The target is a glutaredoxin domain-containing protein from Bacillales.

Target sequence: MKLYTKTICPKCLWVKSELENAGLAADLVNIDHDEEAKQAIVNAGFLSVPVLEADGKMIGDVKEIVSHIELIAQ

Starting nanobody sequence: QVQLVESGGGLVQAGGSLRLSCAASGFVSNIIHRGWYRQAPGKQRELVAAIFSDGFTPYADFVEGRFTISRGNAKNTVYLQMNSLSVEDTAVYYCATLILLSPGVVRSYWGQGTQVTVSS

Modelled complex:
């Protein structure tokens, strides 16, 4: 899994905490320092972070991301 | 060190209401958000509602407008007003607080939980 973040992002920190609590790993990608990653989420239709990429899908609403993490954690 | 204590749980009939409270003790700074989670027997813990320092309040879809998270006048207290309760809301409800320890490093604190039981 990949989590698209920014340097200052309280919602991203919440998603990171949810992943840690679920025992799940994700590669963190800071779009402030990665123009290709920023373009990737823009091309997918997302204007803000966090964005979770899992199984070829991108999820861009923090509540939906947290719900997805809860679902896959079992 | 932060200690969280939930209160306000109990037995209530379906359609009824409860108000949960979460009091934090100790010094609390750099709060990212505070929230309520629940865990029913045999199920995993799930988000109910959260409130961010800027006032953003995400709710789980199953809340369906029935619950409201808020902060009290006393700083370190968070409430969950639960209306139109149903049997499916029966669970232990946990309060959590997420704080920023240092850039990119966070810490979660959890209460011991309060039981909510909804009878038909």

All structures and effects on binding described here are computed predictions, not laboratory measurements.

## Variant 1: F56L

The predicted interface with the target after F56L is far less stable. In the starting binder, F56 of CDR2 rests against target K11 and V62, but with leucine there is no reliable bound pose. Leucine is still hydrophobic, so the loss may come from giving up the broad, flat ring. The start remains the parent sequence.

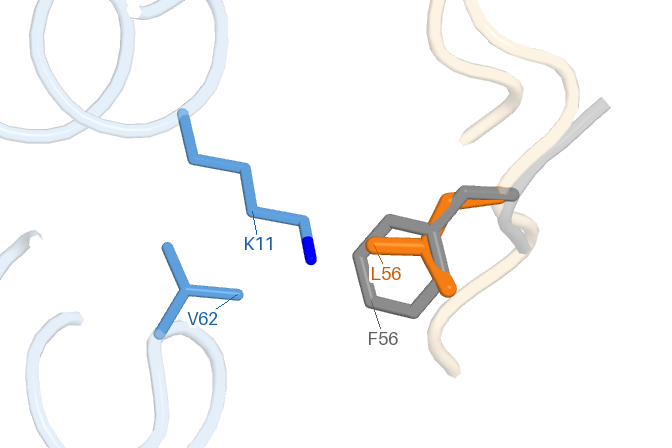
F56L laid onto the parent's pose, with the old side chain in gray, the new one in orange and target K11 and V62 in blue. Only one of the repeated predictions is pictured each time, with dashes for its possible hydrogen bonds; the text follows the consensus of the predictions, so the two can differ.

## Variant 2: L98R

My guess, going by the prediction, is that L98R greatly weakens binding. L98 in the binder's CDR3 lies against target W14 and S17, and the arginine form cannot be placed with confidence. A long, charged side chain probably fits poorly where a compact hydrocarbon meets the tryptophan, and the replacement is dropped.

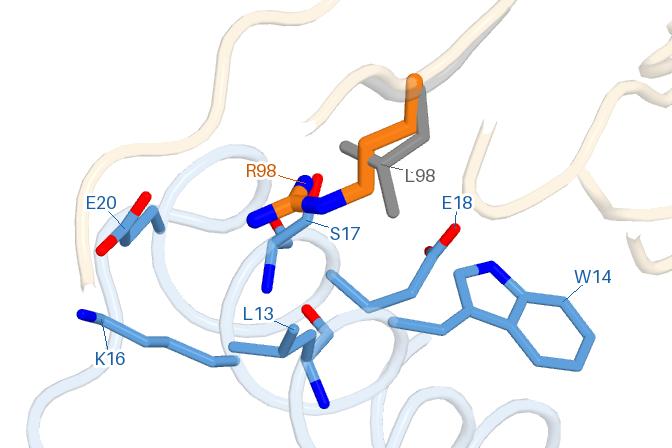
L98R laid onto the parent's pose, among target residues including W14, S17 and E18.

## Variant 3: I32G + F56Y

The I32G + F56Y form of the binder is predicted to grip the target far less tightly. The parent's I32, in CDR1, touches target P10 and L13, while its F56 meets target K11 and V62. The variant yields no convincing complex. Glycine removes a packing side chain and tyrosine adds a polar hydroxyl, so either could be responsible. Neither is kept.

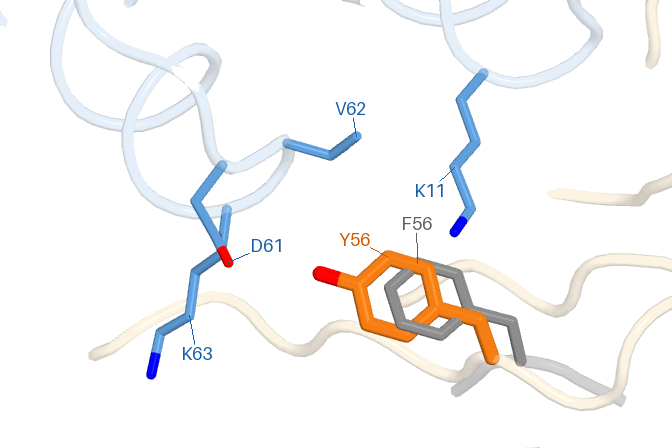
F56Y with target K11, D61, V62 and K63.

## Variant 4: F52L

The modelled interface for F52L is likely far worse than that of the parent sequence. F52 in the binder's CDR2 spans target P10, K11 and W14, whereas the leucine variant has no dependable pose. I suspect that a smaller, branched side chain cannot cover the proline, lysine and indole together. F52 stays.

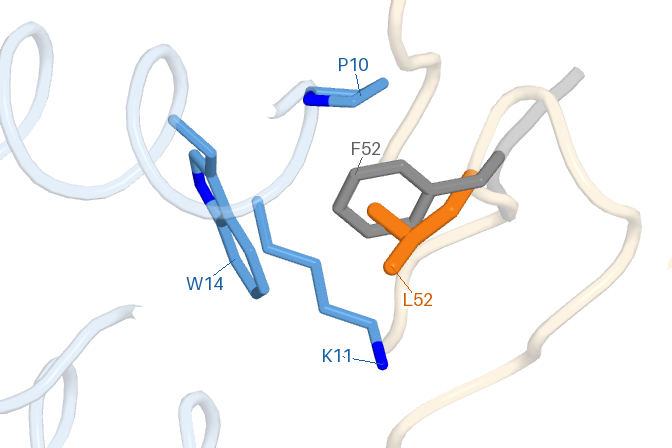
F52L overlaid on the parent's pose, beside target P10, K11 and W14.

## Variant 5: F52M

After F52M, the interface is expected to be much less stable. Methionine is flexible and can often adapt to a hydrophobic patch, yet here no trustworthy arrangement replaces the ring's contacts with target P10, K11 and W14. Together with the leucine result, this suggests that the site needs aromatic shape as well as hydrophobicity. The parent sequence is unchanged.

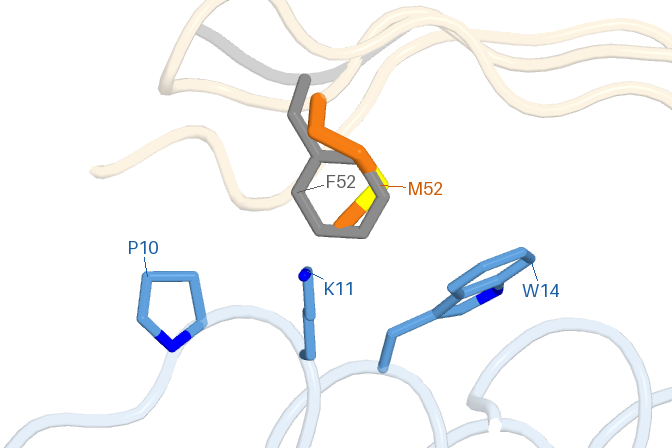
F52M overlaid on the parent's pose, beside target P10, K11 and W14.

## Variant 6: F52I + P58I

I expect F52I + P58I to weaken binding severely. Both of these CDR2 positions contact target W14 in the parent, and with two isoleucines the binder's placement becomes uncertain. Losing its F52 ring could be enough to explain that, given the single replacements, so this says little about P58I alone. The pair is discarded.

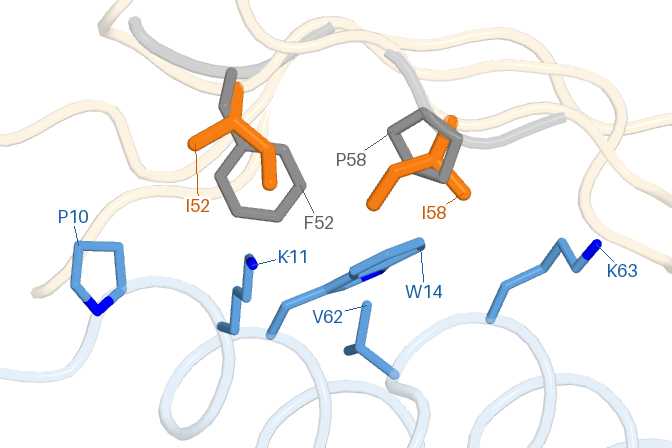
F52I + P58I laid onto the parent's pose, with target P10, K11, W14, V62 and K63.

## Variant 7: L98E

The L98E form is computed to hold the target much less tightly. The parent's leucine packs against target W14 and S17, while glutamate leaves no credible pose to inspect. Both charges have now fared badly here, which points to a cost of burying charge beside the indole, though shape may matter too. The binder keeps L98.

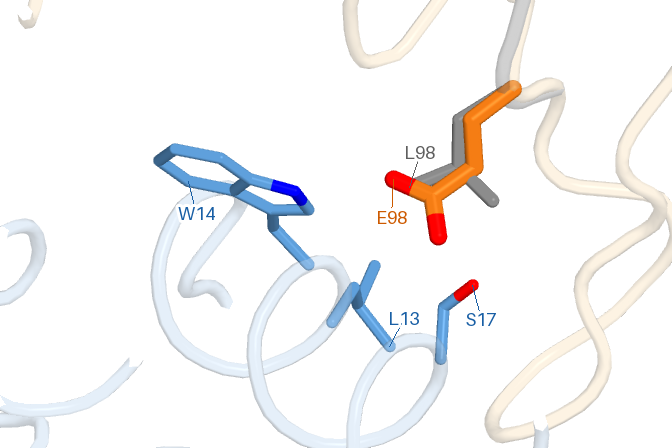
L98E laid onto the parent's pose, near target L13, W14 and S17.

## Variant 8: F56M

For F56M, the predicted fit to the target is much worse than the parent sequence's. The binder no longer settles into a clear pose once the ring against target K11 and V62 is gone. As with leucine, a nonaromatic chain seems a poor substitute for that rigid surface, and the starting sequence remains the parent.

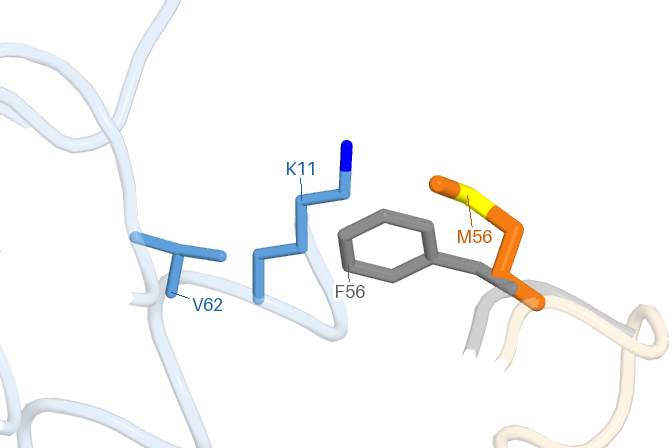
F56M overlaid on the parent's pose, next to target K11 and V62.

## Variant 9: S108R

The modelled interface after S108R is plausibly more stable. S108 in the binder's CDR3 hydrogen-bonds to target S17. Arginine keeps a hydrogen bond to that residue and adds a salt bridge with target E18. Its long reach and positively charged guanidinium group let it serve both neighbours on the helix, which probably explains the gain. S108R joins the parent sequence.

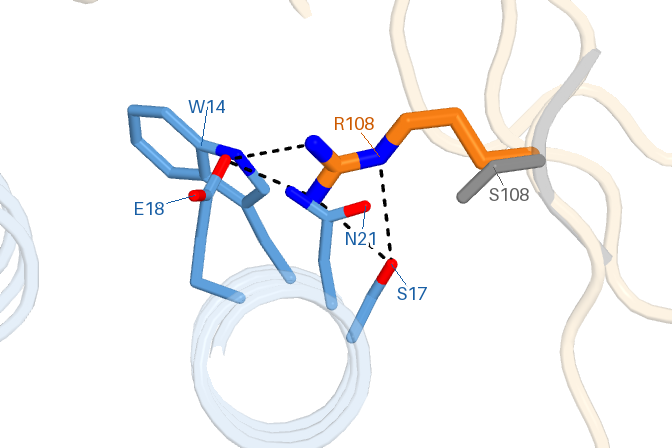
S108R with target W14, S17, E18 and N21.

## Variant 10: H33R + L98M

My reading of the prediction is that H33R + L98M sharply weakens binding. H33 in the binder's CDR1 both packs against and hydrogen-bonds to target W14, which binder L98 also touches. With both replaced, no well-defined complex emerges. The fit around the tryptophan is probably disturbed, but the two effects cannot be separated, and neither replacement goes forward.

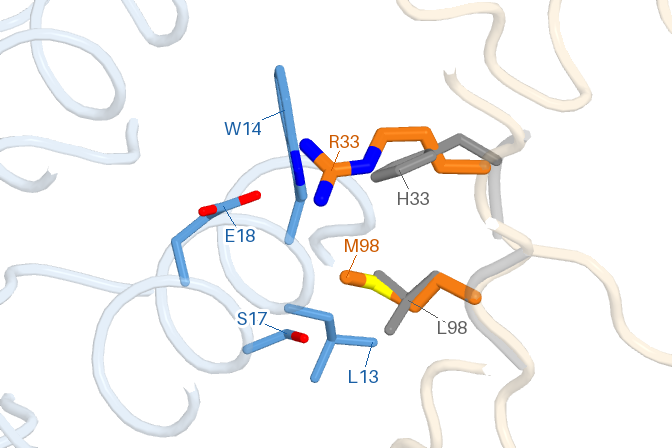
H33R + L98M laid onto the parent's pose, with target L13, W14, S17 and E18.

## Variant 11: L100K + G104I

The L100K + G104I form is expected to grip the target far more loosely. In the parent's CDR3, L100 only grazes target L13, and G104 makes a backbone hydrogen bond to target K16. The variant has no reliable pose, which these modest contacts do not readily explain. The added charge or a β-branched residue in the loop might be at fault. Both are dropped.

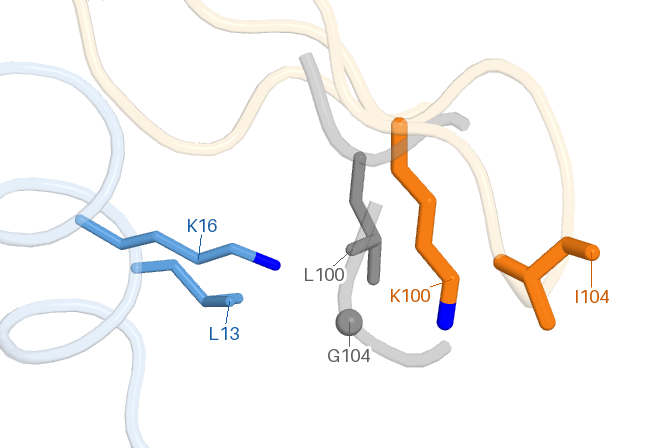
L100K + G104I overlaid on the parent's pose, near target L13 and K16.

## Variant 12: H33Y

The computed interface for H33Y is likely far worse than that of the parent sequence. Histidine supplies packing and a hydrogen bond to target W14, while the tyrosine form cannot be positioned with any certainty. Tyrosine is capable of both kinds of contact, so its greater size or different geometry may be the difficulty. The binder retains H33.

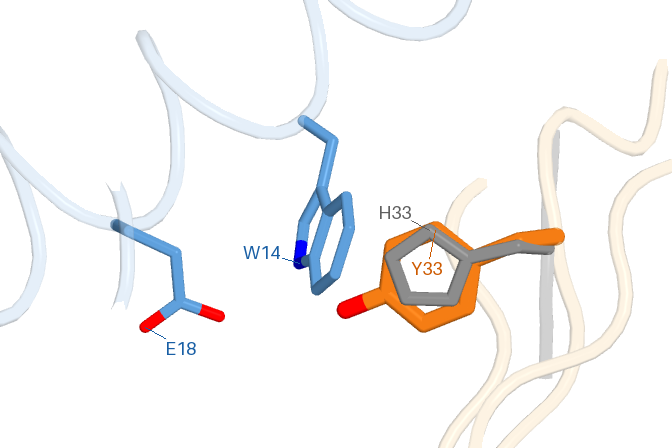
H33Y with target W14 and E18.

## Variant 13: L98F

With L98F, the interface is predicted to be far less stable. Phenylalanine preserves the nonpolar character facing target W14 and S17, yet it gives no convincing bound arrangement. Avoiding charge is apparently not enough, and I infer that this spot suits leucine's particular size and shape. The replacement is not kept.

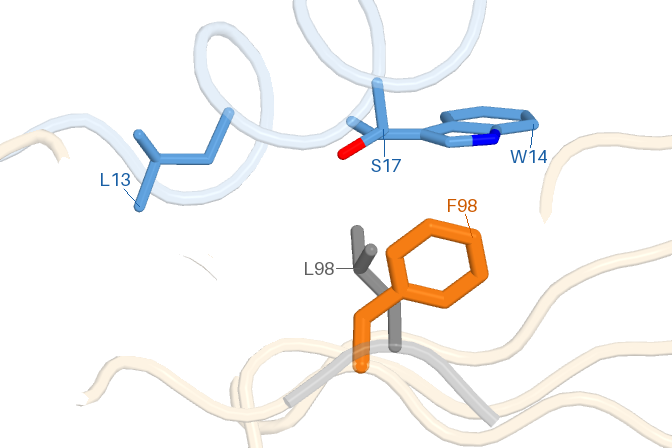
L98F with target L13, W14 and S17.

## Variant 14: V106I

My guess from the modelling is that V106I leaves binding about unchanged. V106 in the binder's CDR3 touches target L13, and isoleucine, one carbon larger, also reaches target K16 and S17. The wider contact brings no clear benefit, a reminder that touching more residues need not improve a design. The parent sequence keeps valine.

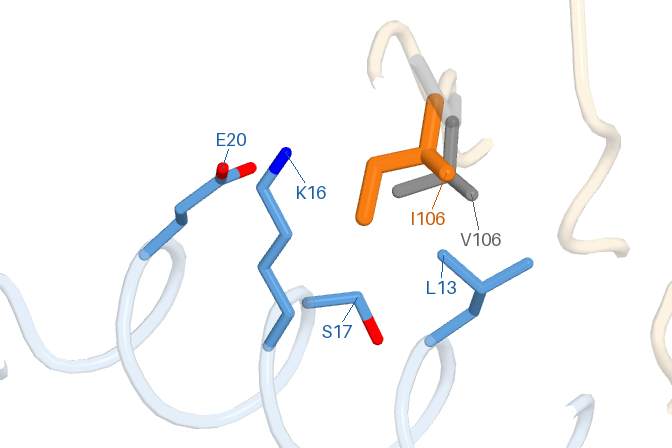
V106I with target L13, K16, S17 and E20.

## Variant 15: P58V

The P58V form of the binder is predicted to grip the target more tightly. Proline at this CDR2 position contacts target W14, and valine keeps that contact while also meeting target K63. Its methyl groups may fill the space between the indole and the lysine better, although freeing the backbone from proline's ring could also help. P58V is carried forward alongside S108R.

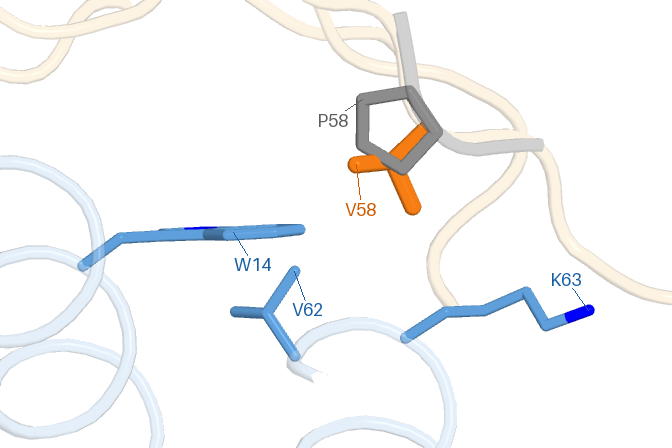
P58V with target W14, V62 and K63.

## Variant 16: V106L

For V106L, the modelled interface is likely worse than the parent sequence's. Leucine maintains valine's contact with target L13 and adds one with target K16, but the backbone hydrogen bond from binder G104 to that lysine disappears. The differently branched side chain may nudge the loop or the lysine, trading a useful bond for a little packing. Valine stays.

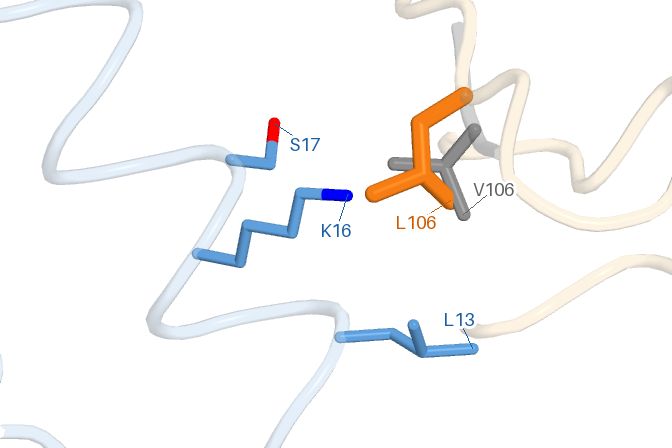
V106L with target L13, K16 and S17.

## Variant 17: S102A + G104E

The computed interface after S102A + G104E is plausibly more stable. In the binder's CDR3, neither serine nor alanine at 102 contacts the target consistently, and glutamate at 104 makes the same backbone hydrogen bond to target K16 as glycine. The contacts therefore do not explain the gain. A less flexible loop is one possibility, but neither replacement can be credited alone. Both enter the parent sequence.

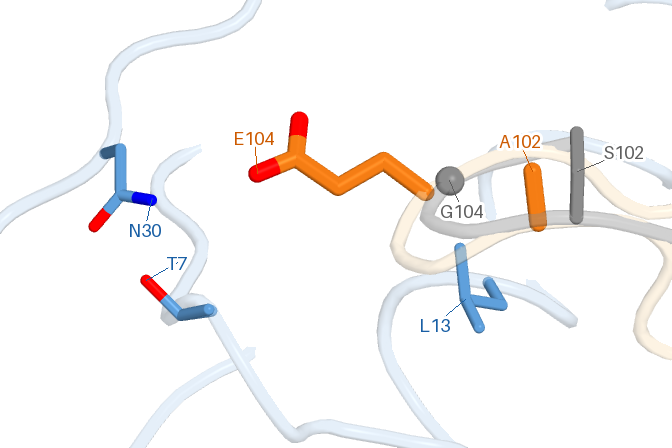
S102A + G104E with target T7, L13 and N30.

## Variant 18: H33Y + V106F

I expect H33Y + V106F to weaken binding greatly. Binder Y33 retains histidine's packing and hydrogen bond with target W14, and binder F106 extends the contact with target L13 to K16, S17 and E20. Even the close approach of two negative charges, binder E46 and target E70, is gone.

These contacts do not account for the loss. H33Y did badly alone in an earlier parent, which makes it a suspect, but the bulky phenylalanine may also contribute. Neither is kept.

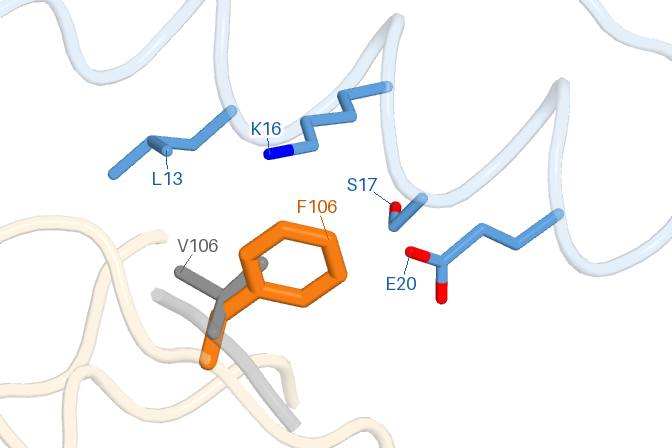
V106F with target L13, K16, S17 and E20.

## The resulting design

The best design in the series carries P58V + S102A + G104E + S108R. It ranks far above the start, and its interface is predicted with confidence.

Final sequence: QVQLVESGGGLVQAGGSLRLSCAASGFVSNIIHRGWYRQAPGKQRELVAAIFSDGFTVYADFVEGRFTISRGNAKNTVYLQMNSLSVEDTAVYYCATLILLAPEVVRRYWGQGTQVTVSS

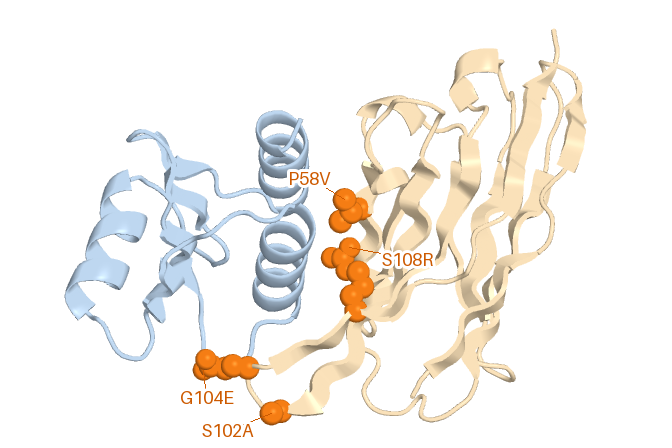
The whole final complex, with the target in pale blue, the binder in pale orange and the side chains that differ from the start as orange spheres.

## What this target wants from a binder

The predictions favor a close fit around target W14, supplied by binder H33, Y37, L47, A50, F52, V58 and L98. Among the residues tried, they prefer histidine at 33, phenylalanine at 52 and leucine at 98. Valine does better than proline at 58, where it also reaches target K63. Nearby, they favor phenylalanine at binder position 56, against target K11 and V62, while binder I32 covers target P10 and L13.

Polar contacts complete the modelled interface. Arginine is favored at binder position 108, where it engages target S17 and E18. The CDR3 loop does best with A102 and E104 together, its backbone hydrogen bond to target K16 intact, and a β-branched valine or isoleucine at 106. The binder's framework also contributes, with Y37 hydrogen-bonding to target W14 and E18 and D61 forming a salt bridge with target K63, although no variant tests these positions.

On the binder, the predictions argue against aliphatic or flexible substitutes for the rings at 52 and 56, a charge or an aromatic ring at 98, a larger side chain at 33, and leucine at 106. They also disfavor I32G + F56Y and L100K + G104I as pairs. Overall, they favor replacements that preserve the existing packing and hydrogen bonds, and extra bulk is no guarantee of a gain even when it touches more of the target.